# Mutating an antibody Fv against a ribbon-helix-helix protein

The target is a ribbon-helix-helix domain-containing protein from Alphaproteobacteria.

Target sequence: MNVKRSLSLAGHRTSLALEPEFWTAAESLAGQRGQSLAAFVLDIDRTRGARNLASAVRVAVLADLTAPQRAVSSS

Starting Fv, numbered sequentially along each chain: VH: QVQLVQSGAEVKKPGSSVKVSCKASGGSLSDHAVIWVRQAPGQGLEWMGRIVPVVGLTNYAQKFQGRVTITADKSTTTAYMELSSLRSEDTAVYYCARSENLNSSSGGGDWGQGTLVTVSS VL: DIQMTQSPSTLSASVGDRVTITCRASQSIYSNLAWYQQKPGKAPKLLIYKASTLQSGVPSRFSGSGSGTEFTLTISSLQPDDFATYYCQQSYTPVGTFGQGTKLEIK

Predicted structure:
């Protein structure tokens, strides 16, 4: 079941629907990076190319969870 | 503060399976990974596998691939580790630990009390 | 899986001594290393994470250093409570790995 949320991305309101599990994971990953959820999603939006945003966010979450920890972020 | 409470000690015969539970109370698993570690008598710590409960993603150490299955039940905040085809070398204390975040394989600061599994004929 | 090698396997020392334990990774893990203390019959206790960050509640005589493939745990002035076994663990990959351990014994 998808949950729809509205986000401000670089000053524009964008509507995004994801499964609750992906919202939870995205929020957690954004927090680890010291970012707002909107900033986390914006970074993905800027690099997704032709991929729809929901798919790009799901893929970014999956990639983070399966990849080595490249550099240790302090605090 | 989270507490990880594991199921009780078990005595198993060779060739059987064991399923150890790890219940988190006073906290959540939704922002964390859970790892499983074992320690044979007089031996060091051995990393077995992890689960990311929020999405069900698992990773296993090569040594245990094919014999270990790690699962989680989000409704009960409980993780499980099942080890099959038991051998005497599998006699060990089995620990669960909650990592510091969602994508870590580290044991972190929150560990269960350990579960002794004895495999003997 | 990444191999982690600790040295020495056993270390004898006296109260007040400065003690250094070394951990080597088979490939760069950047700073994705933790140190644990374990006493007989107890679960491991986290001392240091991210190679050098001291866990809350851990005495300041413990310190960690290193990055890449070589790491050290230092106890600046050994106390009676510090006689235990110490483990390093890499968390660079989704599959973690412990070192084989270093037993610190009273001389």
């Amino acid at each position: 079941m998808n949950v729809k949320r509205s986000l401000s991305l670089a000053g524009h309101r964008t509507s995004l629907a994801l499964e609750p599990e992906f919202w939870t994971a995205a929020e957690s990953l954004a927090g680890q990076r010291g970012q707002s959820l909107a900033a986390f999603v914006l970074d993905i939006d800027r690099t997704r190319g032709a991929r729809n945003l929901a798919s790009a966010v799901r893929v970014a979450v999956l990639a983070d969870l399966t990849a080595p920890q490249r550099a240790v972020s302090s605090s | 503060q989270v507490q990880l409470v594991q199921s009780g000690a078990e005595v198993k015969k060779p060739g059987s399976s064991v399923k150890v539970s790890c219940k988190a109370s006073g906290g959540s698993l939704s922002d964390h990974a859970v790892i499983w570690v074992r320690q044979a008598p007089g031996q060091g710590l051995e990393w077995m596998g992890r689960i990311v409960p929020v999405v069900g993603l698992t990773n296993y150490a090569q040594k245990f691939q094919g014999r270990v299955t790690i699962t989680a039940d989000k409704s009960t905040t409980t993780a499980y580790m099942e080890l099959s085809s038991l051998r005497s070398e599998d006699t060990a204390v089995y620990y669960c630990a909650r990592s510091e975040n969602l994508n870590s394989s580290s044991g972190g600061g929150d560990w269960g009390q350990g579960t002794l599994v004895t495999v003997s004929s | 899986d990444i191999q982690m090698t600790q040295s020495p396997s056993t270390l004898s020392a006296s109260v007040g001594d400065r003690v250094t334990i070394t951990c080597r990774a088979s490939q760069s893990i950047y700073s994705n290393l933790a140190w644990y203390q374990q006493k007989p019959g107890k679960a491991p206790k986290l001392l240091i994470y991210k190679a050098s960050t001291l866990q809350s509640g851990v005495p300041s005589r413990f310190s960690g250093s290193g990055s890449g493939t070589e790491f050290t745990l230092t106890i600046s002035s050994l106390q009676p409570d510090d006689f235990a076994t110490y483990y390093c663990q890499q968390s660079y990959t989704p599959v973690g790995t412990f070192g084989q351990g270093t037993k610190l014994e009273i001389k």

All structures here are computed, so every effect on binding is a prediction rather than a measurement.

## Heavy-chain V55L

What does a longer aliphatic side chain do at this CDR-H2 position?

Result: The mutant is predicted to bind more tightly and becomes the baseline. Valine only grazes target E21 and L65, whereas leucine rests against target E21 and F22, probably because it reaches farther toward their helix. Elsewhere, heavy-chain L57 trades target T66 for L62, and light-chain Y30 picks up target A71.

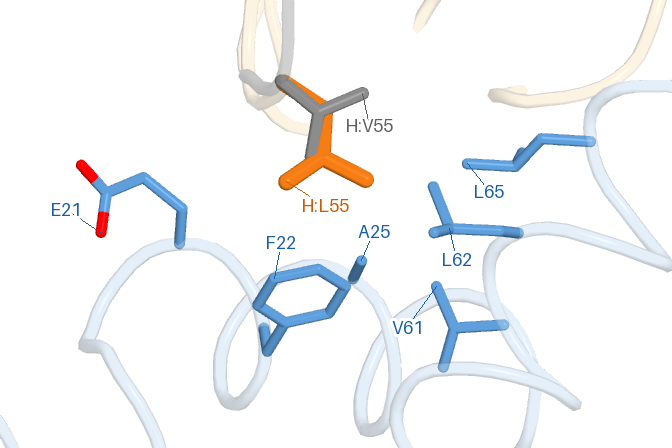
Heavy-chain V55L, with the old side chain gray, the new one orange, and target residues including E21, F22 and L65 blue. Throughout, dashed lines are the polar contacts of just the one model drawn; the text counts only contacts that most of the models share.

## Heavy-chain N103T

How does threonine compare with asparagine in CDR-H3?

Result: It ranks far worse. Asparagine hydrogen-bonds to target D64 and lies against L65, while the mutant cannot be placed reliably. In this baseline, the shorter threonine may lose those contacts without compensation.

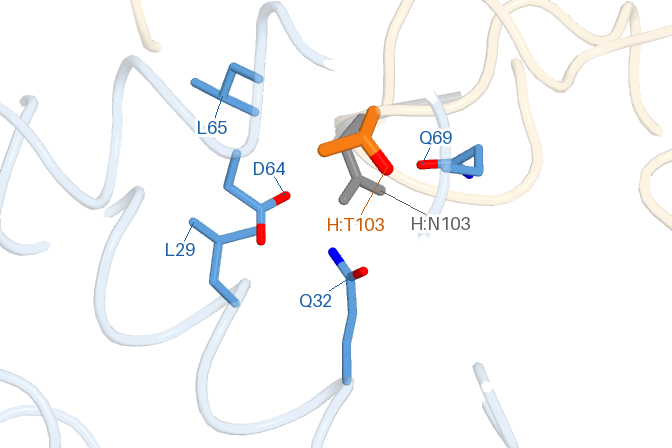
Heavy-chain N103T, overlaid on the baseline pose near target D64, L65 and Q69.

## Heavy-chain V54G + heavy-chain L55Y + light-chain P94D

What follows when CDR-H2 takes glycine and tyrosine, and CDR-L3 an acid?

Result: By the model, binding is much less likely. The original heavy-chain pair covers target E21, F22 and T24, and the proline meets target T66 and A67. All these nonpolar side chains change at once and no dependable complex emerges, so blame cannot be assigned.

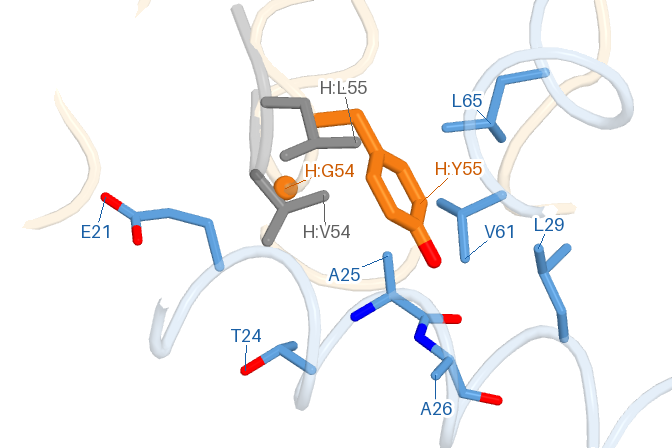
Heavy-chain V54G + L55Y, superimposed on the baseline pose beside target E21, T24 and A25.

## Heavy-chain L102V

What happens when this CDR-H3 leucine is shortened?

Result: The mutation is predicted to be strongly deleterious. Leucine touches target A25 and L65, bridging two helices. The mutant's pose is uncertain, but valine may be too short to span them.

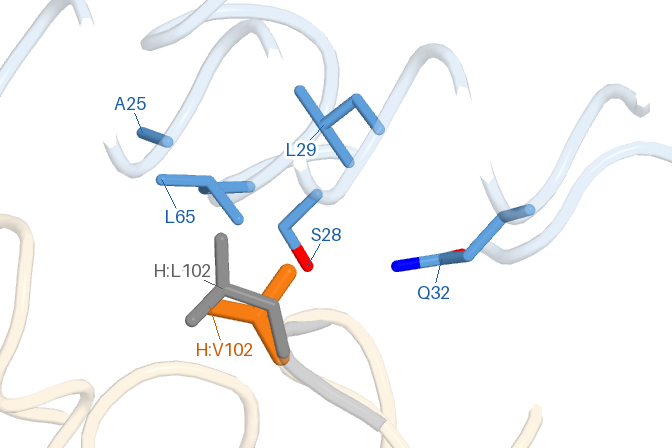
Heavy-chain L102V, laid onto the baseline pose among target A25, L29 and L65.

## Heavy-chain L57V + heavy-chain N101R + light-chain Y30F

How does the Fv fare with a smaller CDR-H2 residue, a CDR-H3 arginine and a CDR-L1 hydroxyl removed?

Result: It comes out far behind in the prediction. Heavy-chain V57 only skims target L62 and L65, which leucine contacts well, and light-chain F30 loosens the contact with target A71. Arginine meets target Q32, as asparagine does. New contacts from heavy-chain V52 to target L65 and heavy-chain L55 to target A25 apparently do not compensate, though no mutation's share is isolated.

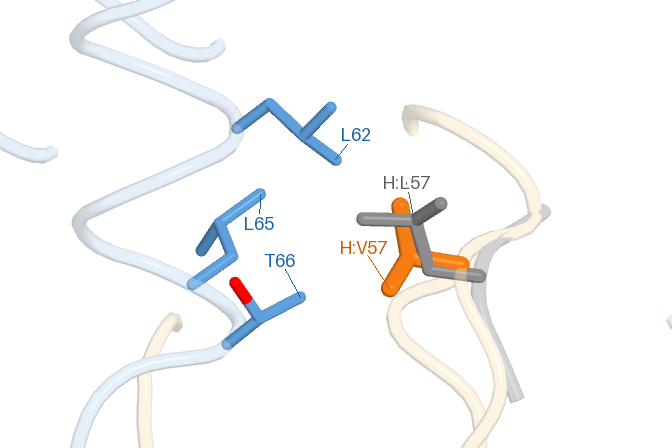
Heavy-chain L57V beside target L62, L65 and T66.

## Heavy-chain R50I + heavy-chain N103Y + light-chain Y30M

What is the effect of isoleucine in CDR-H2, tyrosine in CDR-H3 and methionine in CDR-L1?

Result: Much weaker binding is predicted. In the baseline, heavy-chain R50 hydrogen-bonds to the target L65 backbone, heavy-chain N103 bonds to target D64, and light-chain Y30 touches target A71. Losing the polar links could matter, but the mutant has no trustworthy pose to confirm this.

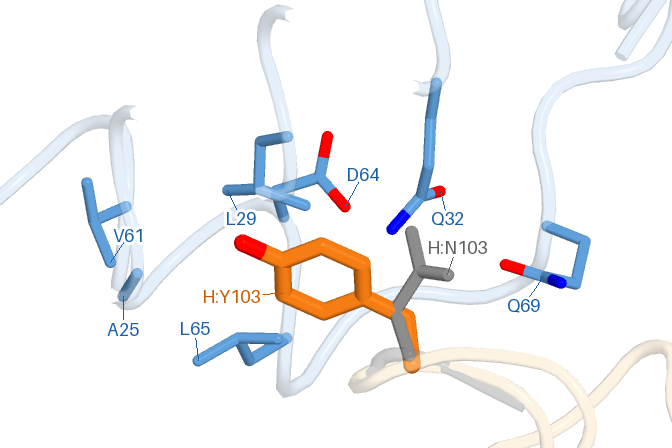
Heavy-chain N103Y, overlaid on the baseline pose near target Q32, D64 and L65.

## Heavy-chain R50T

What if this CDR-H2 arginine alone becomes a small polar residue?

Result: The mutant ranks far worse. Its placement is unreliable, and threonine probably cannot reach the target L65 backbone to which arginine donates a hydrogen bond.

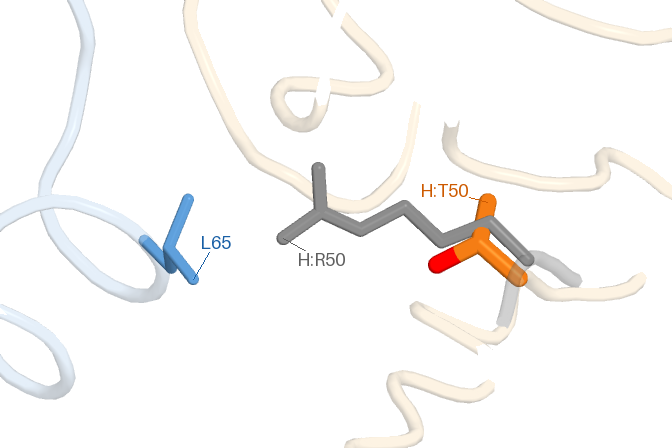
Heavy-chain R50T with target L65.

## Heavy-chain R50F

How does an aromatic ring do at the same position?

Result: It is predicted to be highly deleterious too. Phenylalanine offers bulk but no side-chain donor for the target L65 backbone, and no convincing complex forms. Together with the threonine mutant, this suggests a need for both reach and hydrogen bonding.

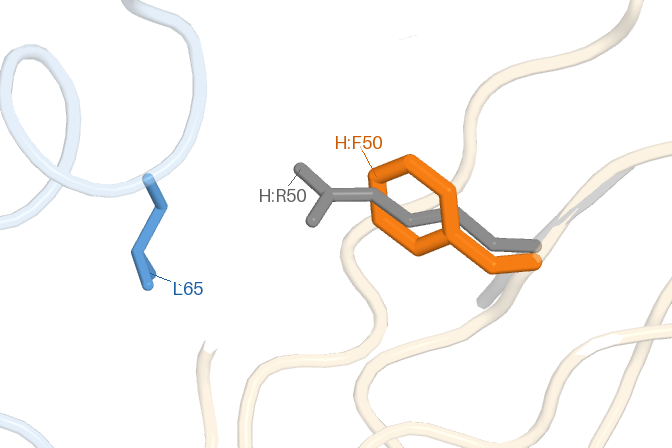
Heavy-chain R50F, superimposed on the baseline pose beside target L65.

## Heavy-chain V54R + light-chain S91D + light-chain Y92G

What comes of adding charges to CDR-H2 and CDR-L3 while swapping a tyrosine for glycine?

Result: The mutant falls far behind in the prediction. Valine contacts target E21 and T24, serine brushes target Q69, and tyrosine lies along target P68 and Q69, pairing backbones with the latter. Glycine may remove that surface and loosen the loop, but the pose is unresolved and the charges could also contribute.

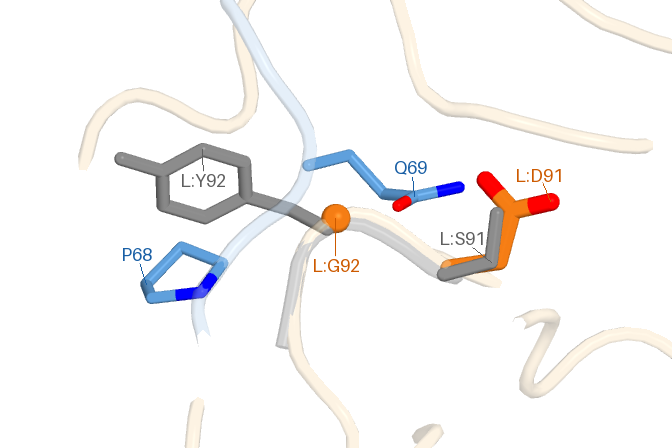
Light-chain S91D + Y92G, laid onto the baseline pose near target P68 and Q69.

## Light-chain S91L

Does a larger, nonpolar side chain matter at this CDR-L3 position?

Result: The mutation is predicted to be about neutral and is not kept. Like serine, leucine scarcely reaches target Q69, suggesting a peripheral position. The salt bridge from heavy-chain K74 to target E21 and the contact from light-chain P94 to target A67 disappear without evident cost.

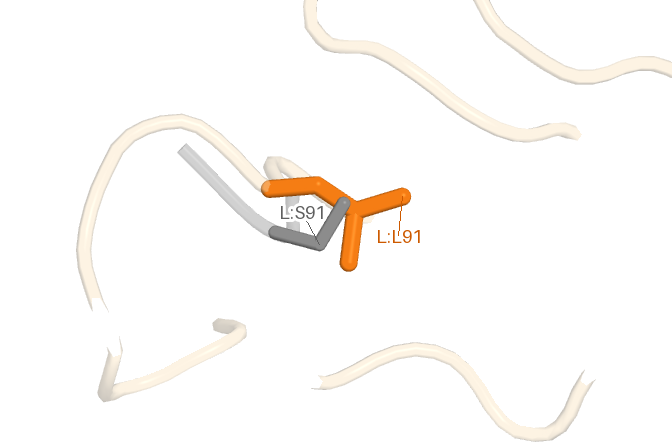
Light-chain S91L, with no target residue near enough to draw.

## Heavy-chain L55S

What does a small hydroxyl side chain do in place of this CDR-H2 leucine?

Result: The Fv is predicted to bind much more weakly. It finds no settled pose, and serine presumably lacks the nonpolar surface that leucine presents to target E21 and F22.

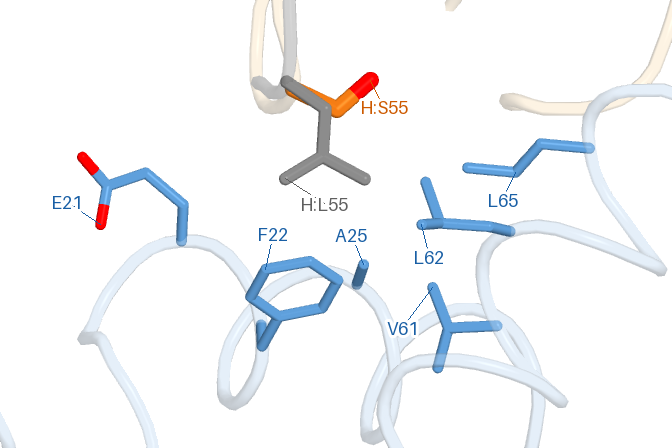
Heavy-chain L55S, overlaid on the baseline pose near target E21 and F22.

## Heavy-chain L55H

And what about the larger histidine?

Result: This mutant also ranks far worse. Its geometry is uncertain, but size alone seems insufficient beside target E21 and F22, where a flat, polar ring may fit less well than leucine.

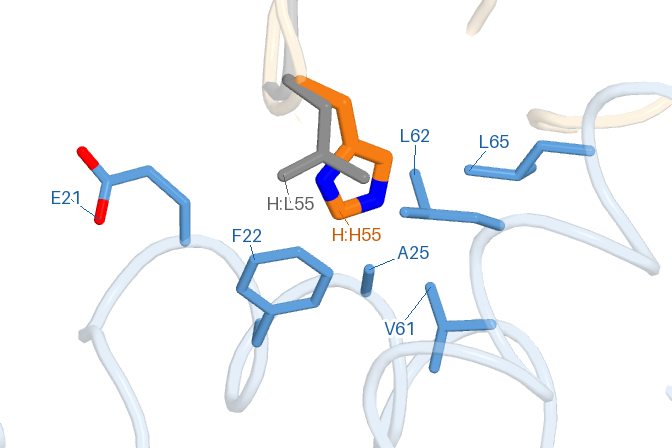
Heavy-chain L55H, superimposed on the baseline pose near target E21, F22 and L62.

## Heavy-chain L102Y + light-chain N32V + light-chain Y92L

What happens when CDR-H3 gains a ring, CDR-L3 gives one up and CDR-L1 takes valine?

Result: The model makes binding far less likely. Heavy-chain L102 originally sits against target A25 and L65, light-chain Y92 against target P68 and Q69, and light-chain N32 only marginally against target Q69. The new tyrosine might crowd the helices, but without a credible pose the cause stays open.

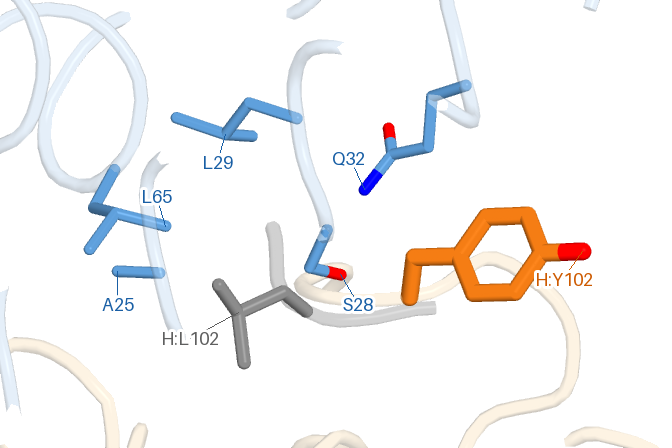
Heavy-chain L102Y, laid onto the baseline pose among target A25, L29 and L65.

## Light-chain N32Y

How does tyrosine compare with asparagine in CDR-L1?

Result: It comes out ahead in the prediction, joining heavy-chain V55L in the baseline. Where asparagine hardly meets target Q69, tyrosine lies against Q69 and R70 and hydrogen-bonds to the R70 backbone. Its long, hydroxyl-tipped side chain probably closes a gap to this target loop.

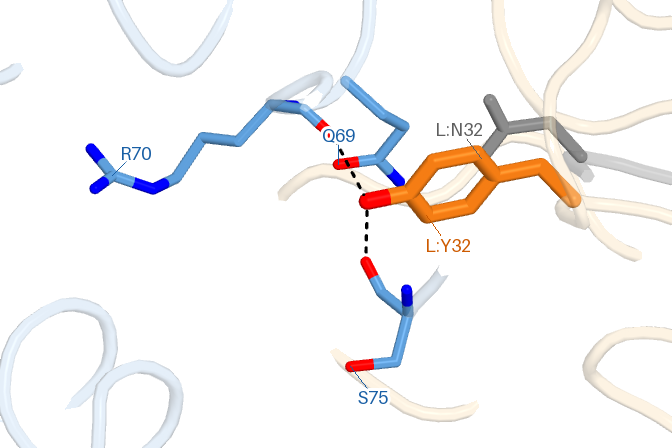
Light-chain N32Y with target Q69, R70 and S75.

## Heavy-chain D31E + heavy-chain L55D + light-chain Y92F

What do conservative swaps in CDR-H1 and CDR-L3 do alongside an aspartate in CDR-H2?

Result: Together they are predicted to be severely deleterious. In the baseline, heavy-chain D31 grazes target T24 and S28, and light-chain Y92 lines target P68 and Q69. The mutant cannot be positioned with confidence. A charge replacing leucine beside target E21 and F22 is a plausible cause, given the serine and histidine mutants, but it is not tested alone.

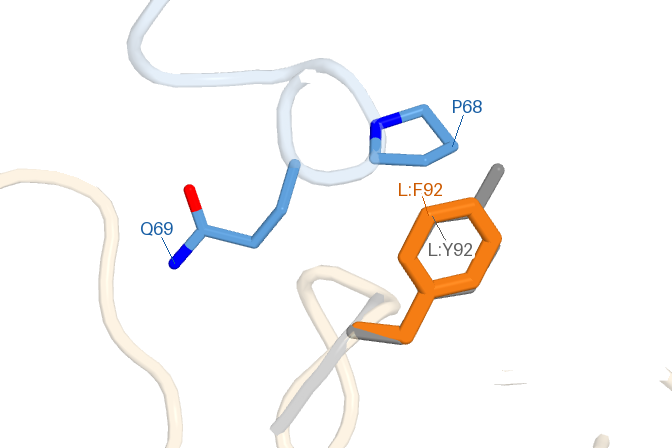
Light-chain Y92F, overlaid on the baseline pose beside target P68 and Q69.

## Heavy-chain D31K + L57I + N103T

What follows from a CDR-H1 charge reversal, a leucine isomer in CDR-H2 and threonine in CDR-H3?

Result: Tighter binding is predicted, and all three mutations enter the baseline. Lysine rests against target S28, which aspartate only brushes, and isoleucine preserves the contacts with target L62 and L65. Threonine gives up asparagine's contacts with target D64 and L65 but still hydrogen-bonds to target Q32 and Q69.

Heavy-chain N103T alone ranks far worse on the earlier baseline, so its effect appears to depend on context. Either companion mutation, or light-chain N32Y, could account for the difference.

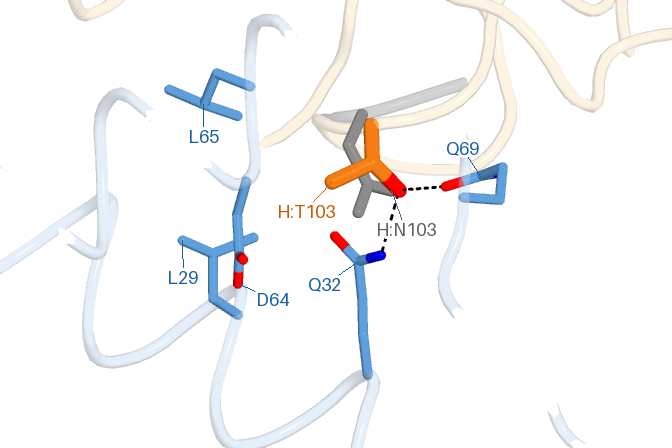
Heavy-chain N103T among target Q32, D64, L65 and Q69.

## Heavy-chain L102W

What does tryptophan do at this CDR-H3 position?

Result: It ranks far worse, leaving the baseline unchanged. Leucine nestles among target A25, S28, L29 and L65, with its backbone hydrogen-bonded to target Q32. The mutant lacks a reliable pose, and the indole is probably too bulky for that space.

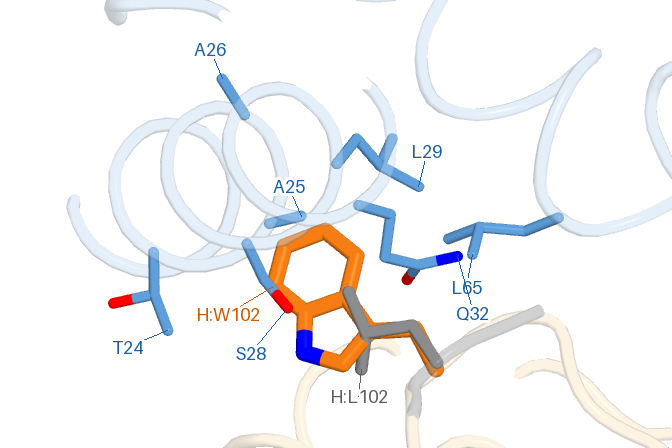
Heavy-chain L102W, superimposed on the baseline pose among target A25, S28, L29 and L65.

## The final design and what the target wants

The best design carries heavy-chain D31K + V55L + L57I + N103T and light-chain N32Y. It ranks far better than the starting Fv, and its interface is predicted with confidence.

Final sequence: VH: QVQLVQSGAEVKKPGSSVKVSCKASGGSLSKHAVIWVRQAPGQGLEWMGRIVPVLGITNYAQKFQGRVTITADKSTTTAYMELSSLRSEDTAVYYCARSENLTSSSGGGDWGQGTLVTVSS VL: DIQMTQSPSTLSASVGDRVTITCRASQSIYSYLAWYQQKPGKAPKLLIYKASTLQSGVPSRFSGSGSGTEFTLTISSLQPDDFATYYCQQSYTPVGTFGQGTKLEIK

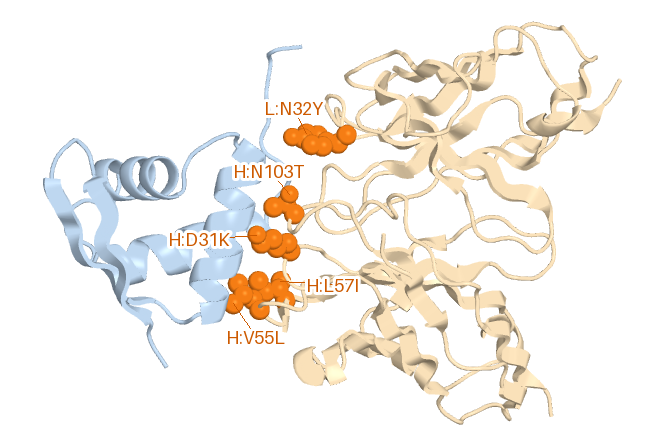
The whole final complex, with the target pale blue, the binder pale orange and side chains that differ from the start as orange spheres.

Against the target's helices, the predictions favor medium-sized aliphatic side chains: heavy-chain L55 beside target E21 and F22, heavy-chain L102 between target A25 and L65, and leucine or isoleucine at heavy-chain 57 against target L62 and L65. They also favor heavy-chain R50 as a long donor to the target L65 backbone.

Along the target loop from P68 to R70, they favor light-chain Y32, which combines ring contact with a hydrogen bond to the backbone. Light-chain Y92 lines the same loop, although it is changed only in combinations. Heavy-chain K31, I57 and T103 are supported only as a set, with light-chain Y32 present.

The models argue against polar residues at heavy-chain 55, smaller or aromatic ones at heavy-chain 102, replacing heavy-chain R50, and assuming that heavy-chain N103T carries over from one background to another.